# Side-chain replacements in a minibinder against a bacterial DUF3224 protein

The binder covered a surface of a bacterial DUF3224 domain-containing protein formed by several β-strands and their flanking loops, with hydrophobic side chains set among polar and charged ones. It was an 84-residue minibinder that met this surface with two helices and the loop between them.

Target sequence: MSTSATGQFDTISWDEHPFGEANGGSKLARATVTNVFRGDIEGRGTLEYLMVYHDDESATFIGLEQVVGRLADREGSFVLQHSGTYRDSVATGTWTVVPGSGTGDLSGLTGEGSFEARHGQPATYTLRLTLD

Starting binder sequence: MKMTKKERKEKRLRKLRKKIEFTIGQIESALRALEVWDEEGKREDSPLSAEEREKLAEQAIEFLKKLFKRLPELIEEYERVKAQ

In silico complex, binder last:
Amino acid sequence: MSTSATGQFDTISWDEHPFGEANGGSKLARATVTNVFRGDIEGRGTLEYLMVYHDDESATFIGLEQVVGRLADREGSFVLQHSGTYRDSVATGTWTVVPGSGTGDLSGLTGEGSFEARHGQPATYTLRLTLD
Amino acid sequence: MKMTKKERKEKRLRKLRKKIEFTIGQIESALRALEVWDEEGKREDSPLSAEEREKLAEQAIEFLKKLFKRLPELIEEYERVKAQ
């Protein structure tokens, strides 16, 4: 069964720590982030980002987010792999559901998607999902 | 080429404005989350327990406390740089 999930999320915690510098002076940081999801995903996400700040206004990031809650009518948890960029107050990224990460009624979940986050607005997401 | 003193000041002010805007956005995000969970808690079919929602609300409140401390610090720094 393939389906589409859309909605919004908001960040309720961001704890960031620098851990190095790359060649050319880019700064490396990690962040522990908590997100709250609504829409077709209802629940919370706990996210660990690794980031390269190219300057004070732009970054590239990757991360893993464990989402616990409900996706449509299925309860459980799953992991989203994040990859994206931040520039000029806008973050955009792609998601991949980590195969084998689903639990409960989400066992066997796979999928891909994207999100966009602008300051002052809830972040929006879209996922294309498949459940075995 | 090295930036002039005026150009460094203007760049710093622009960065501070963006940090202020970002911090305001984080405050708004946390407040929206608290409101959504208040409404979610009134539903019988919430996927999160009352205990889980309470822990997340506490986390959001702690985050808000940090942001409300950070915001005036950024505004004061903006004023200091502008007055140079």
């Amino acid at each position: 069964m393939s389906t589409s999930a859309t909605g919004q999320f908001d960040t309720i915690s961001w704890d960031e720590h620098p851990f190095g510098e790359a060649n050319g002076g880019s700064k490396l940081a990690r962040a522990t982030v908590t997100n709250v999801f609504r829409g077709d995903i209802e629940g919370r996400g706990t996210l660990e980002y690794l980031m390269v700040y190219h300057d004070d206004e732009s970054a590239t990031f990757i991360g893993l987010e464990q989402v616990v809650g409900r996706l449509a009518d299925r309860e459980g948890s799953f992991v989203l792999q994040h990859s994206g960029t931040y520039r000029d107050s806008v973050a955009t990224g792609t998601w991949t559901v980590v195969p084998g990460s689903g639990t409960g009624d989400l066992s066997g979940l796979t999928g891909e998607g994207s999100f966009e986050a602008r300051h002052g607005q809830p972040a929006t997401y879209t996922l294309r999902l498949t459940l075995d | 080429m090295k930036m002039t003193k005026k150009e460094r000041k203007e760049k710093r002010l622009r960065k501070l404005r963006k940090k202020i805007e970002f911090t305001i956005g984080q405050i708004e995000s946390a407040l929206r989350a608290l409101e959504v969970w208040d409404e979610e808690g009134k539903r019988e079919d919430s996927p999160l327990s009352a205990e889980e929602r309470e822990k997340l609300a506490e986390q959001a409140i702690e985050f808000l406390k940090k942001l409300f401390k950070r915001l005036p610090e950024l505004i004061e720094e903006y004023e200091r740089v502008k007055a140079q």

All structures and changes in binding described here came from computation, and none was observed experimentally. Each variant carried replacements in the binder and was compared with the template, the best design at that point.

## 1. Lys15Arg/Leu31Asn

Lys15Arg/Leu31Asn increased predicted affinity and became the template. On the binder's first helix, Lys15 had only grazed target Glu57, whereas arginine packed against it and formed a salt bridge with target Asp55. The longer, branched cationic side chain may have suited this acidic patch. Position 31 made no persistent target contact as either residue, and its contribution was not separated.

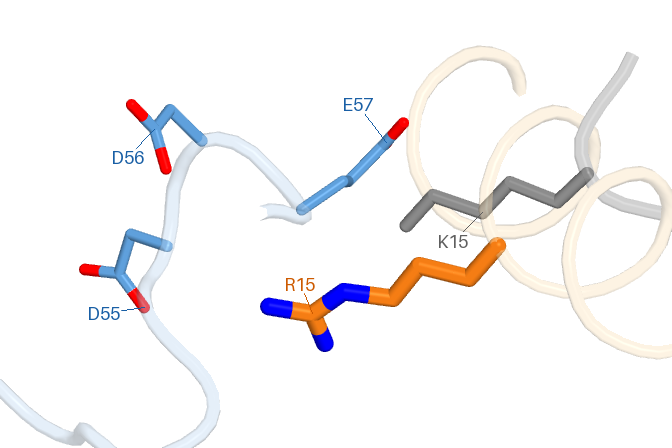
Lys15Arg beside target Asp55, Asp56 and Glu57, with the old side chain in gray, the new one in orange and target residues in blue. In every panel, a dashed line is a polar contact in that particular model; only those that persist from model to model count as bonds in the text.

## 2. Phe22Trp/Arg43Lys/Gln59Glu

Phe22Trp/Arg43Lys/Gln59Glu was superior by the score, and all three replacements were carried forward. Binder Trp22 packed against target Trp14, as phenylalanine had, but offered a larger ring. On the second helix, Glu59 preserved the glutamine's packing and hydrogen bonds with target Ser13 and Thr34, whose hydroxyls can donate to a carboxylate. Loop position 43 lost a marginal contact with target Glu42. The contacts changed too little to explain the gain.

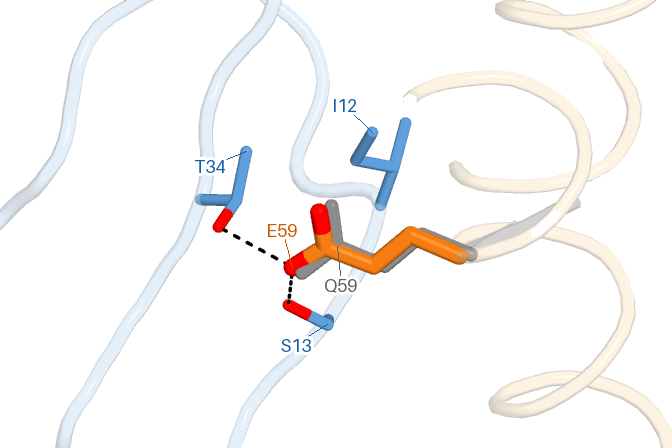
Gln59Glu with target Ile12, Ser13 and Thr34.

## 3. Glu21Ala/Ser29Gln

Predicted affinity decreased with Glu21Ala/Ser29Gln, so the template was retained. Binder Glu21 had hydrogen-bonded to target Ser89 and packed on His119; alanine kept only a faint contact with the histidine. Gln29 preserved the serine's hydrogen bond to the backbone of target Thr11, but merely packed against Asp10 instead of bonding to it. Binder Arg32 also lost its contacts with target Gln121, and binder Trp37 left target Ile12. Either replacement could have been responsible.

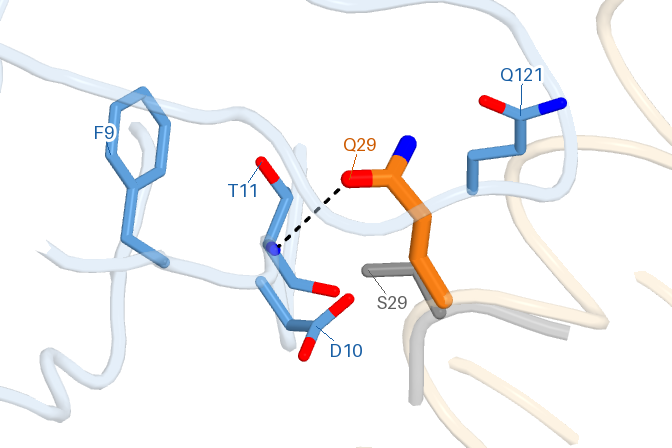
Ser29Gln with target Phe9, Asp10, Thr11 and Gln121.

## 4. Ser29Gln/Pro47Ala

Ser29Gln/Pro47Ala was inferior by the score and was discarded. Binder Gln29 again bonded to the backbone of target Thr11 but not to Asp10. In the binder's loop, Pro47 had rested against target Glu42, Gly69 and Arg70, and alanine no longer reached Gly69. The salt bridge from binder Asp45 to target Arg70 also disappeared. Removing the rigid proline ring may have loosened the loop, although its effect was not isolated.

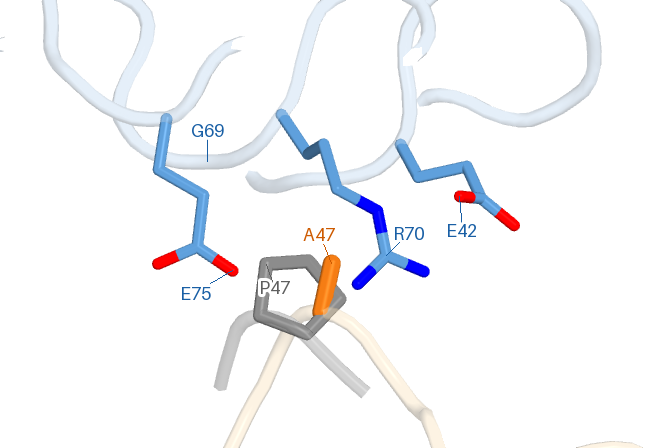
Pro47Ala with target Glu42, Gly69, Arg70 and Glu75.

## 5. Arg14Lys/Arg15Lys

Arg14Lys/Arg15Lys left predicted affinity essentially unchanged, and the template stood. Binder position 14 lost its salt bridge to target Glu57, and binder Lys11 lost one to target Asp55. Arg15 only brushed Glu57 in this template, as did the lysine replacing it. These peripheral ion pairs therefore seemed to contribute little, which also cautioned against crediting the first variant's gain to Arg15.

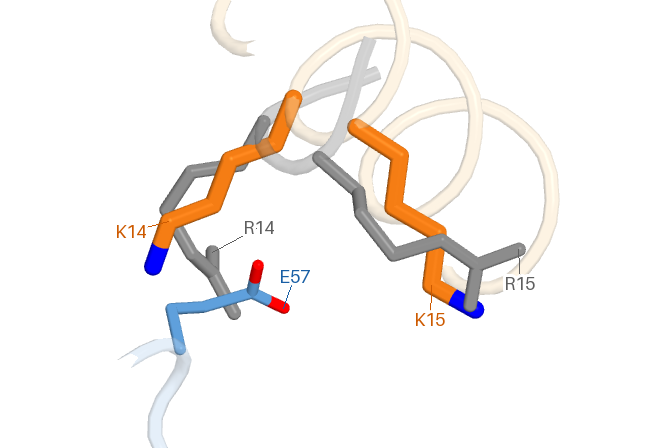
Arg14Lys and Arg15Lys near target Glu57.

## 6. Ser29Gln/Pro47Ala/Lys55Ala

With Ser29Gln/Pro47Ala/Lys55Ala, predicted affinity fell, and the variant was not kept. As in variant 4, binder position 29 lost its hydrogen bond to target Asp10 and position 47 its packing on target Gly69. Binder Arg32 again gave up its bond to the backbone of target Gln121. Position 55, on the second helix, had no lasting target contact before or after, and shortening it did not rescue the other two replacements.

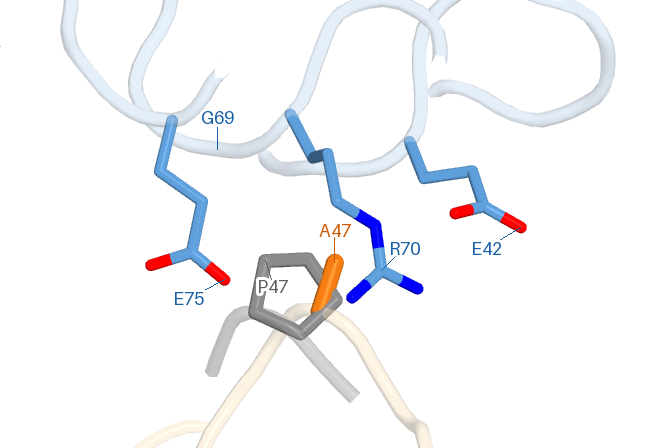
Pro47Ala beside target Glu42, Gly69, Arg70 and Glu75.

## 7. Glu28Leu/Leu48Tyr/Leu56Ile

Glu28Leu/Leu48Tyr/Leu56Ile scored as inferior to the template, which was kept. Binder Leu28 packed on target Gly120, which glutamate had scarcely reached. Tyr48 exchanged the leucine's packing on target Gly43 for packing on Glu42 and hydrogen bonds to the backbones of Phe37 and Gly43. However, binder position 56 moved from target Ile12 and Arg44 to Val36, and binder Trp37 also left Ile12. Poorer coverage of that hydrophobic side chain may have outweighed the new bonds.

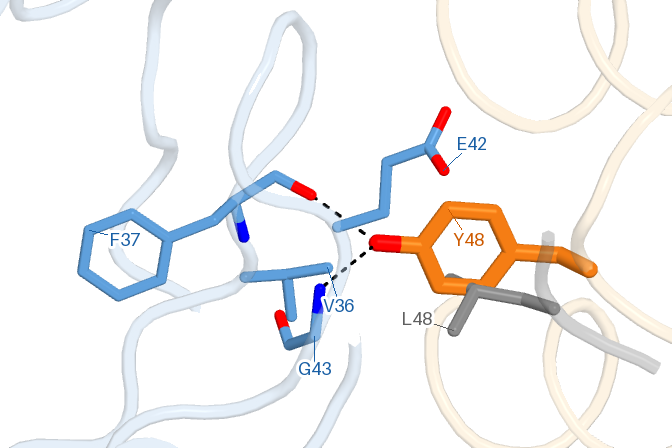
Leu48Tyr with target Val36, Phe37, Glu42 and Gly43, the old binder superimposed on the new pose.

## 8. Arg32Leu/Pro47Gln/Glu59Leu

Arg32Leu/Pro47Gln/Glu59Leu caused a large decrease in predicted affinity and was rejected. No reliable binding arrangement was obtained, so the new contacts were unknown. In the template, binder Arg32 had formed a salt bridge with target Asp10 and a hydrogen bond to the Gln121 backbone, while binder Glu59 had bonded to target Ser13 and Thr34. Leucine side chains can make none of these bonds. With the loop proline also removed, three separate parts of the interface were altered at once.

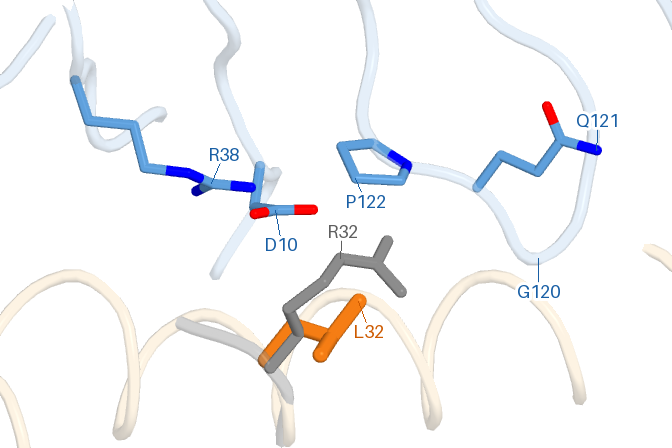
Arg32Leu with target Asp10, Arg38, Gly120, Gln121 and Pro122, the variant superimposed on the template's pose.

## 9. Arg14Trp/Ser29Glu/Pro47Val

Predicted affinity was lower for Arg14Trp/Ser29Glu/Pro47Val, and the template remained. Binder Trp14 packed on target Glu57 in place of the salt bridge. Glu29 kept the bond to the backbone of target Thr11 but brought a negative charge close to Asp10, a plausible source of repulsion. Binder Val47 retained all the proline's partners and added target Glu75, although the neighboring salt bridge from binder Asp45 to target Arg70 was lost.

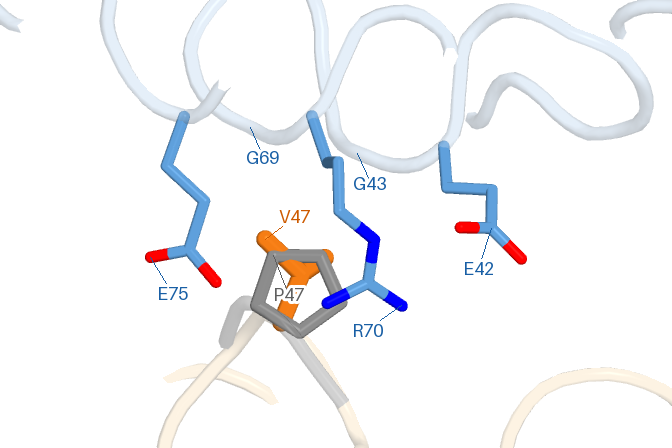
Pro47Val with target Glu42, Gly43, Gly69, Arg70 and Glu75.

## 10. Glu21Gln/Asp45Tyr/Leu56Gln

Glu21Gln/Asp45Tyr/Leu56Gln was far inferior by the score and was dropped. Binder position 21 traded its hydrogen bond to target Ser89 for a backbone bond with His119. Tyr45 hardly contacted target Arg70, which aspartate had held through a salt bridge and a backbone hydrogen bond. Polar Gln56 only skimmed target Ile12, Val36 and Arg44, and binder Trp37 and Leu48 lost packing as well. Both the loop attachment and the hydrophobic contact appeared to have weakened.

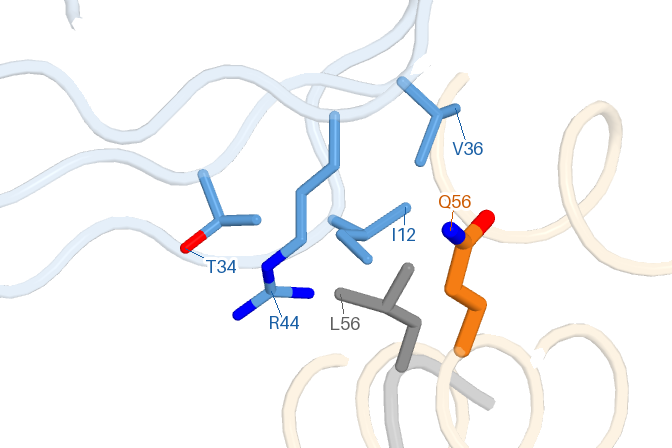
Leu56Gln with target Ile12, Thr34, Val36 and Arg44.

## 11. Met3Leu/Glu40Phe

Met3Leu/Glu40Phe reduced predicted affinity and was not adopted. Binder position 3 stayed clear of the target. At the end of the first helix, Phe40 replaced a like-charge approach to target Glu42 with packing, and binder Lys43 gained a salt bridge to that glutamate. Elsewhere, binder Ala33 replaced Ala60 against target Ile12, and bonds to target Asp55 and Ser89 were lost. Relieving an apparent repulsion was thus insufficient, and the contacts gave no clear cause for the decline.

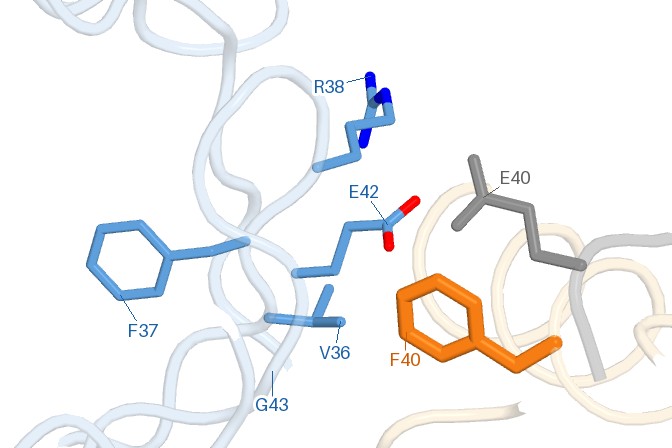
Glu40Phe with target Val36, Phe37, Arg38, Glu42 and Gly43.

## 12. Lys11Arg/Asp45Gly

The score was about level for Lys11Arg/Asp45Gly, which did not displace the template. Binder Arg11 maintained the lysine's salt bridge with target Asp55. Gly45 could not form a salt bridge with target Arg70, but it kept the backbone hydrogen bond. Together with variant 10, this suggested that the placement of the loop backbone mattered more than the charge at position 45.

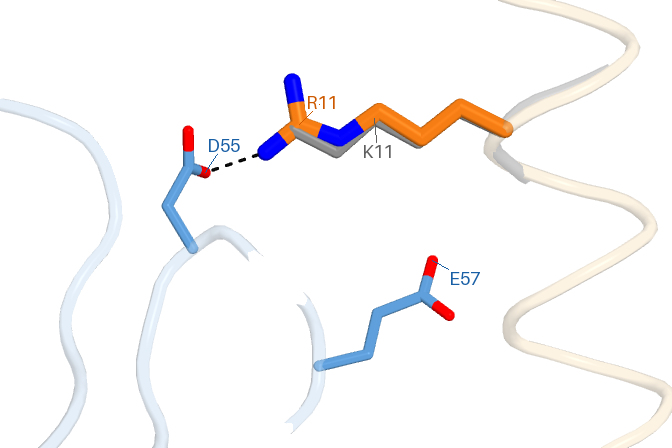
Lys11Arg with target Asp55 and Glu57.

## 13. Ser29Gln/Trp37Leu

Predicted affinity increased with Ser29Gln/Trp37Leu, which became the new template. Binder Gln29 gave up the serine's hydrogen bonds to target Asp10 and Thr11, instead packing on Thr11 and Gly120 and bonding to the Gln121 backbone. Leu37 only lightly contacted target Ile12 and Val36, where tryptophan had packed. Binder Ala33 now packed on target Ile12, binder Val36 met target Val36, and the backbone of binder Trp22 bonded to target His119.

Ser29Gln had appeared in three inferior variants, all containing Trp37. Removing that bulky ring may have let the helix settle so that glutamine found different partners, but neither replacement was tested alone.

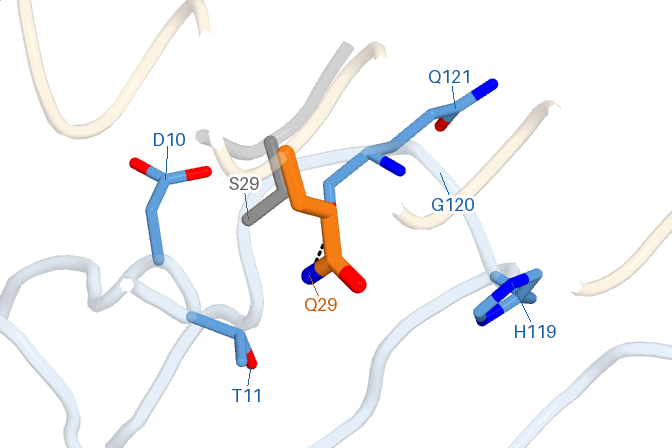
Ser29Gln with target Asp10, Thr11, His119, Gly120 and Gln121.

## 14. Arg14Lys/Arg32Gln

Arg14Lys/Arg32Gln made no appreciable difference to predicted affinity, so the template was unchanged. Binder position 14 again lost its salt bridge to target Glu57. Gln32 still packed on target Asp10 and Pro122, but lacked the arginine's salt bridge to Asp10 and its contacts with Gly120 and Gln121. It also removed a positive charge from beside target Arg38, which may have offset those losses.

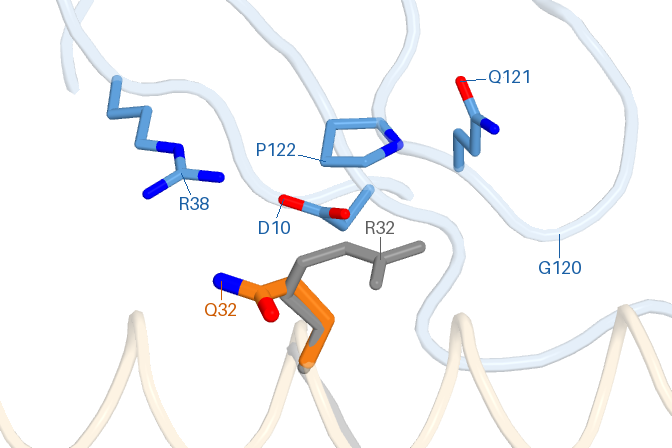
Arg32Gln with target Asp10, Arg38, Gly120, Gln121 and Pro122.

## 15. Gln29Val/Leu37Ile

Predicted affinity decreased sharply with Gln29Val/Leu37Ile, and the variant was set aside. Binder Val29, short and nonpolar, lost the hydrogen bond to target Gln121 and only grazed Thr11, His119 and Gly120. Ile37 made a marginal contact with target Ile12. The binder shifted on the surface, with its Trp22 leaving target Trp14 and its Arg32 releasing target Gly120 and Gln121. Both new residues are β-branched and less favorable in helices, which may have added to the disruption.

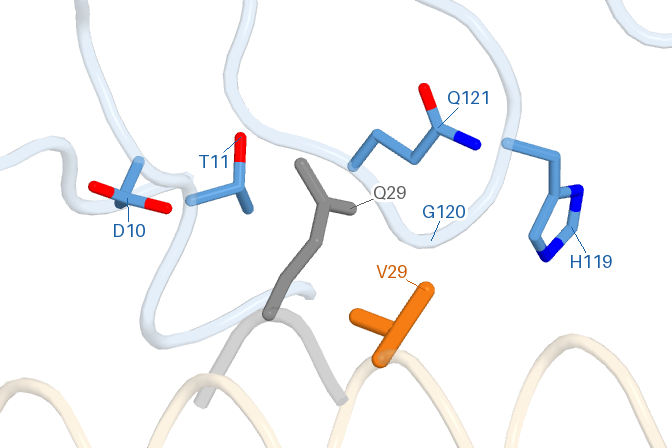
Gln29Val with target Asp10, Thr11, His119, Gly120 and Gln121.

## 16. Pro47Lys/Glu59Arg

Pro47Lys/Glu59Arg proved markedly inferior by the score and was not retained. Binder Lys47 gained a salt bridge with target Glu75, but lost the proline's packing on Glu42 and Gly69 and placed a positive charge near Arg70. Binder Arg59 still packed on target Ile12, Ser13 and Thr34, yet made neither of the glutamate's hydrogen bonds. Because arginine's side chain donates rather than accepts such bonds, it was probably a poor match here.

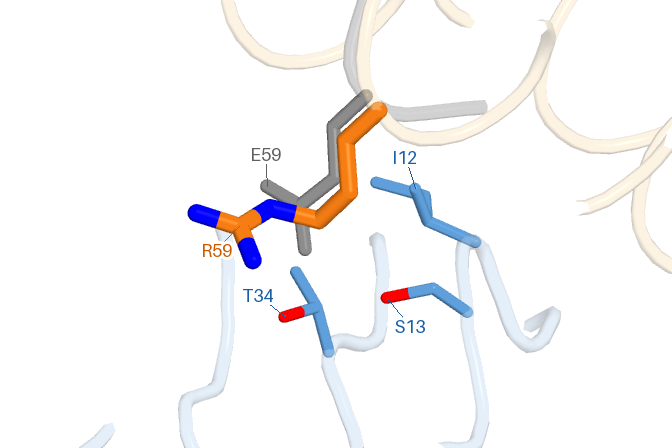
Glu59Arg with target Ile12, Ser13 and Thr34.

## Final design and preferences of the target

Variant 13 was the best design, with a confidently modelled interface and a predicted affinity far above that of the starting binder. It carried Lys15Arg/Phe22Trp/Ser29Gln/Leu31Asn/Trp37Leu/Arg43Lys/Gln59Glu.

Final binder sequence: MKMTKKERKEKRLRRLRKKIEWTIGQIEQANRALEVLDEEGKKEDSPLSAEEREKLAEEAIEFLKKLFKRLPELIEEYERVKAQ

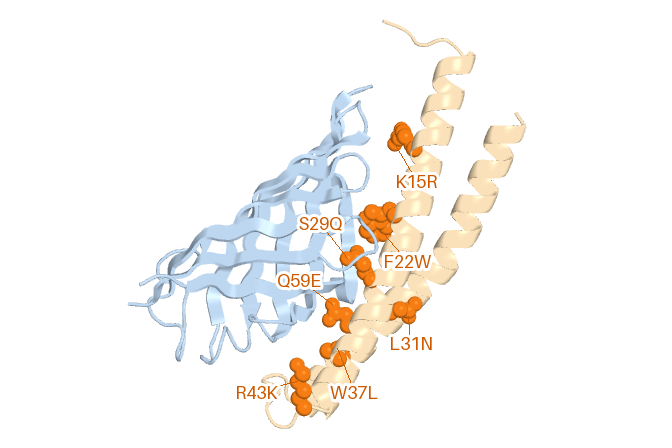
The final complex, with the target in pale blue, the binder in pale orange and side chains that differ from the start as orange spheres.

Since replacements were always combined, preferences at single positions remained inferences. The predictions favored nonpolar coverage of target Ile12 and Trp14, supplied by binder Ala33 and Leu56 and by the aromatic Trp22 and Phe63, respectively. Around this core, they favored a hydrogen-bond acceptor at binder position 59 for target Ser13 and Thr34, and glutamine at 29 paired with leucine at 37 to engage the target's His119–Gln121 loop. Arginine or glutamine served at binder position 32, against target Asp10 and Pro122. In the binder's loop, the preferred arrangement kept Pro47, Leu48 and the backbone bond from position 45 to target Arg70.

Salt bridges from binder positions 14 and 45 appeared dispensable. The predictions disfavored variants with glutamate or valine at binder position 29, aromatic residues at 40, 45 or 48, isoleucine or glutamine at 56, leucine or arginine at 59, or any tested replacement of Pro47.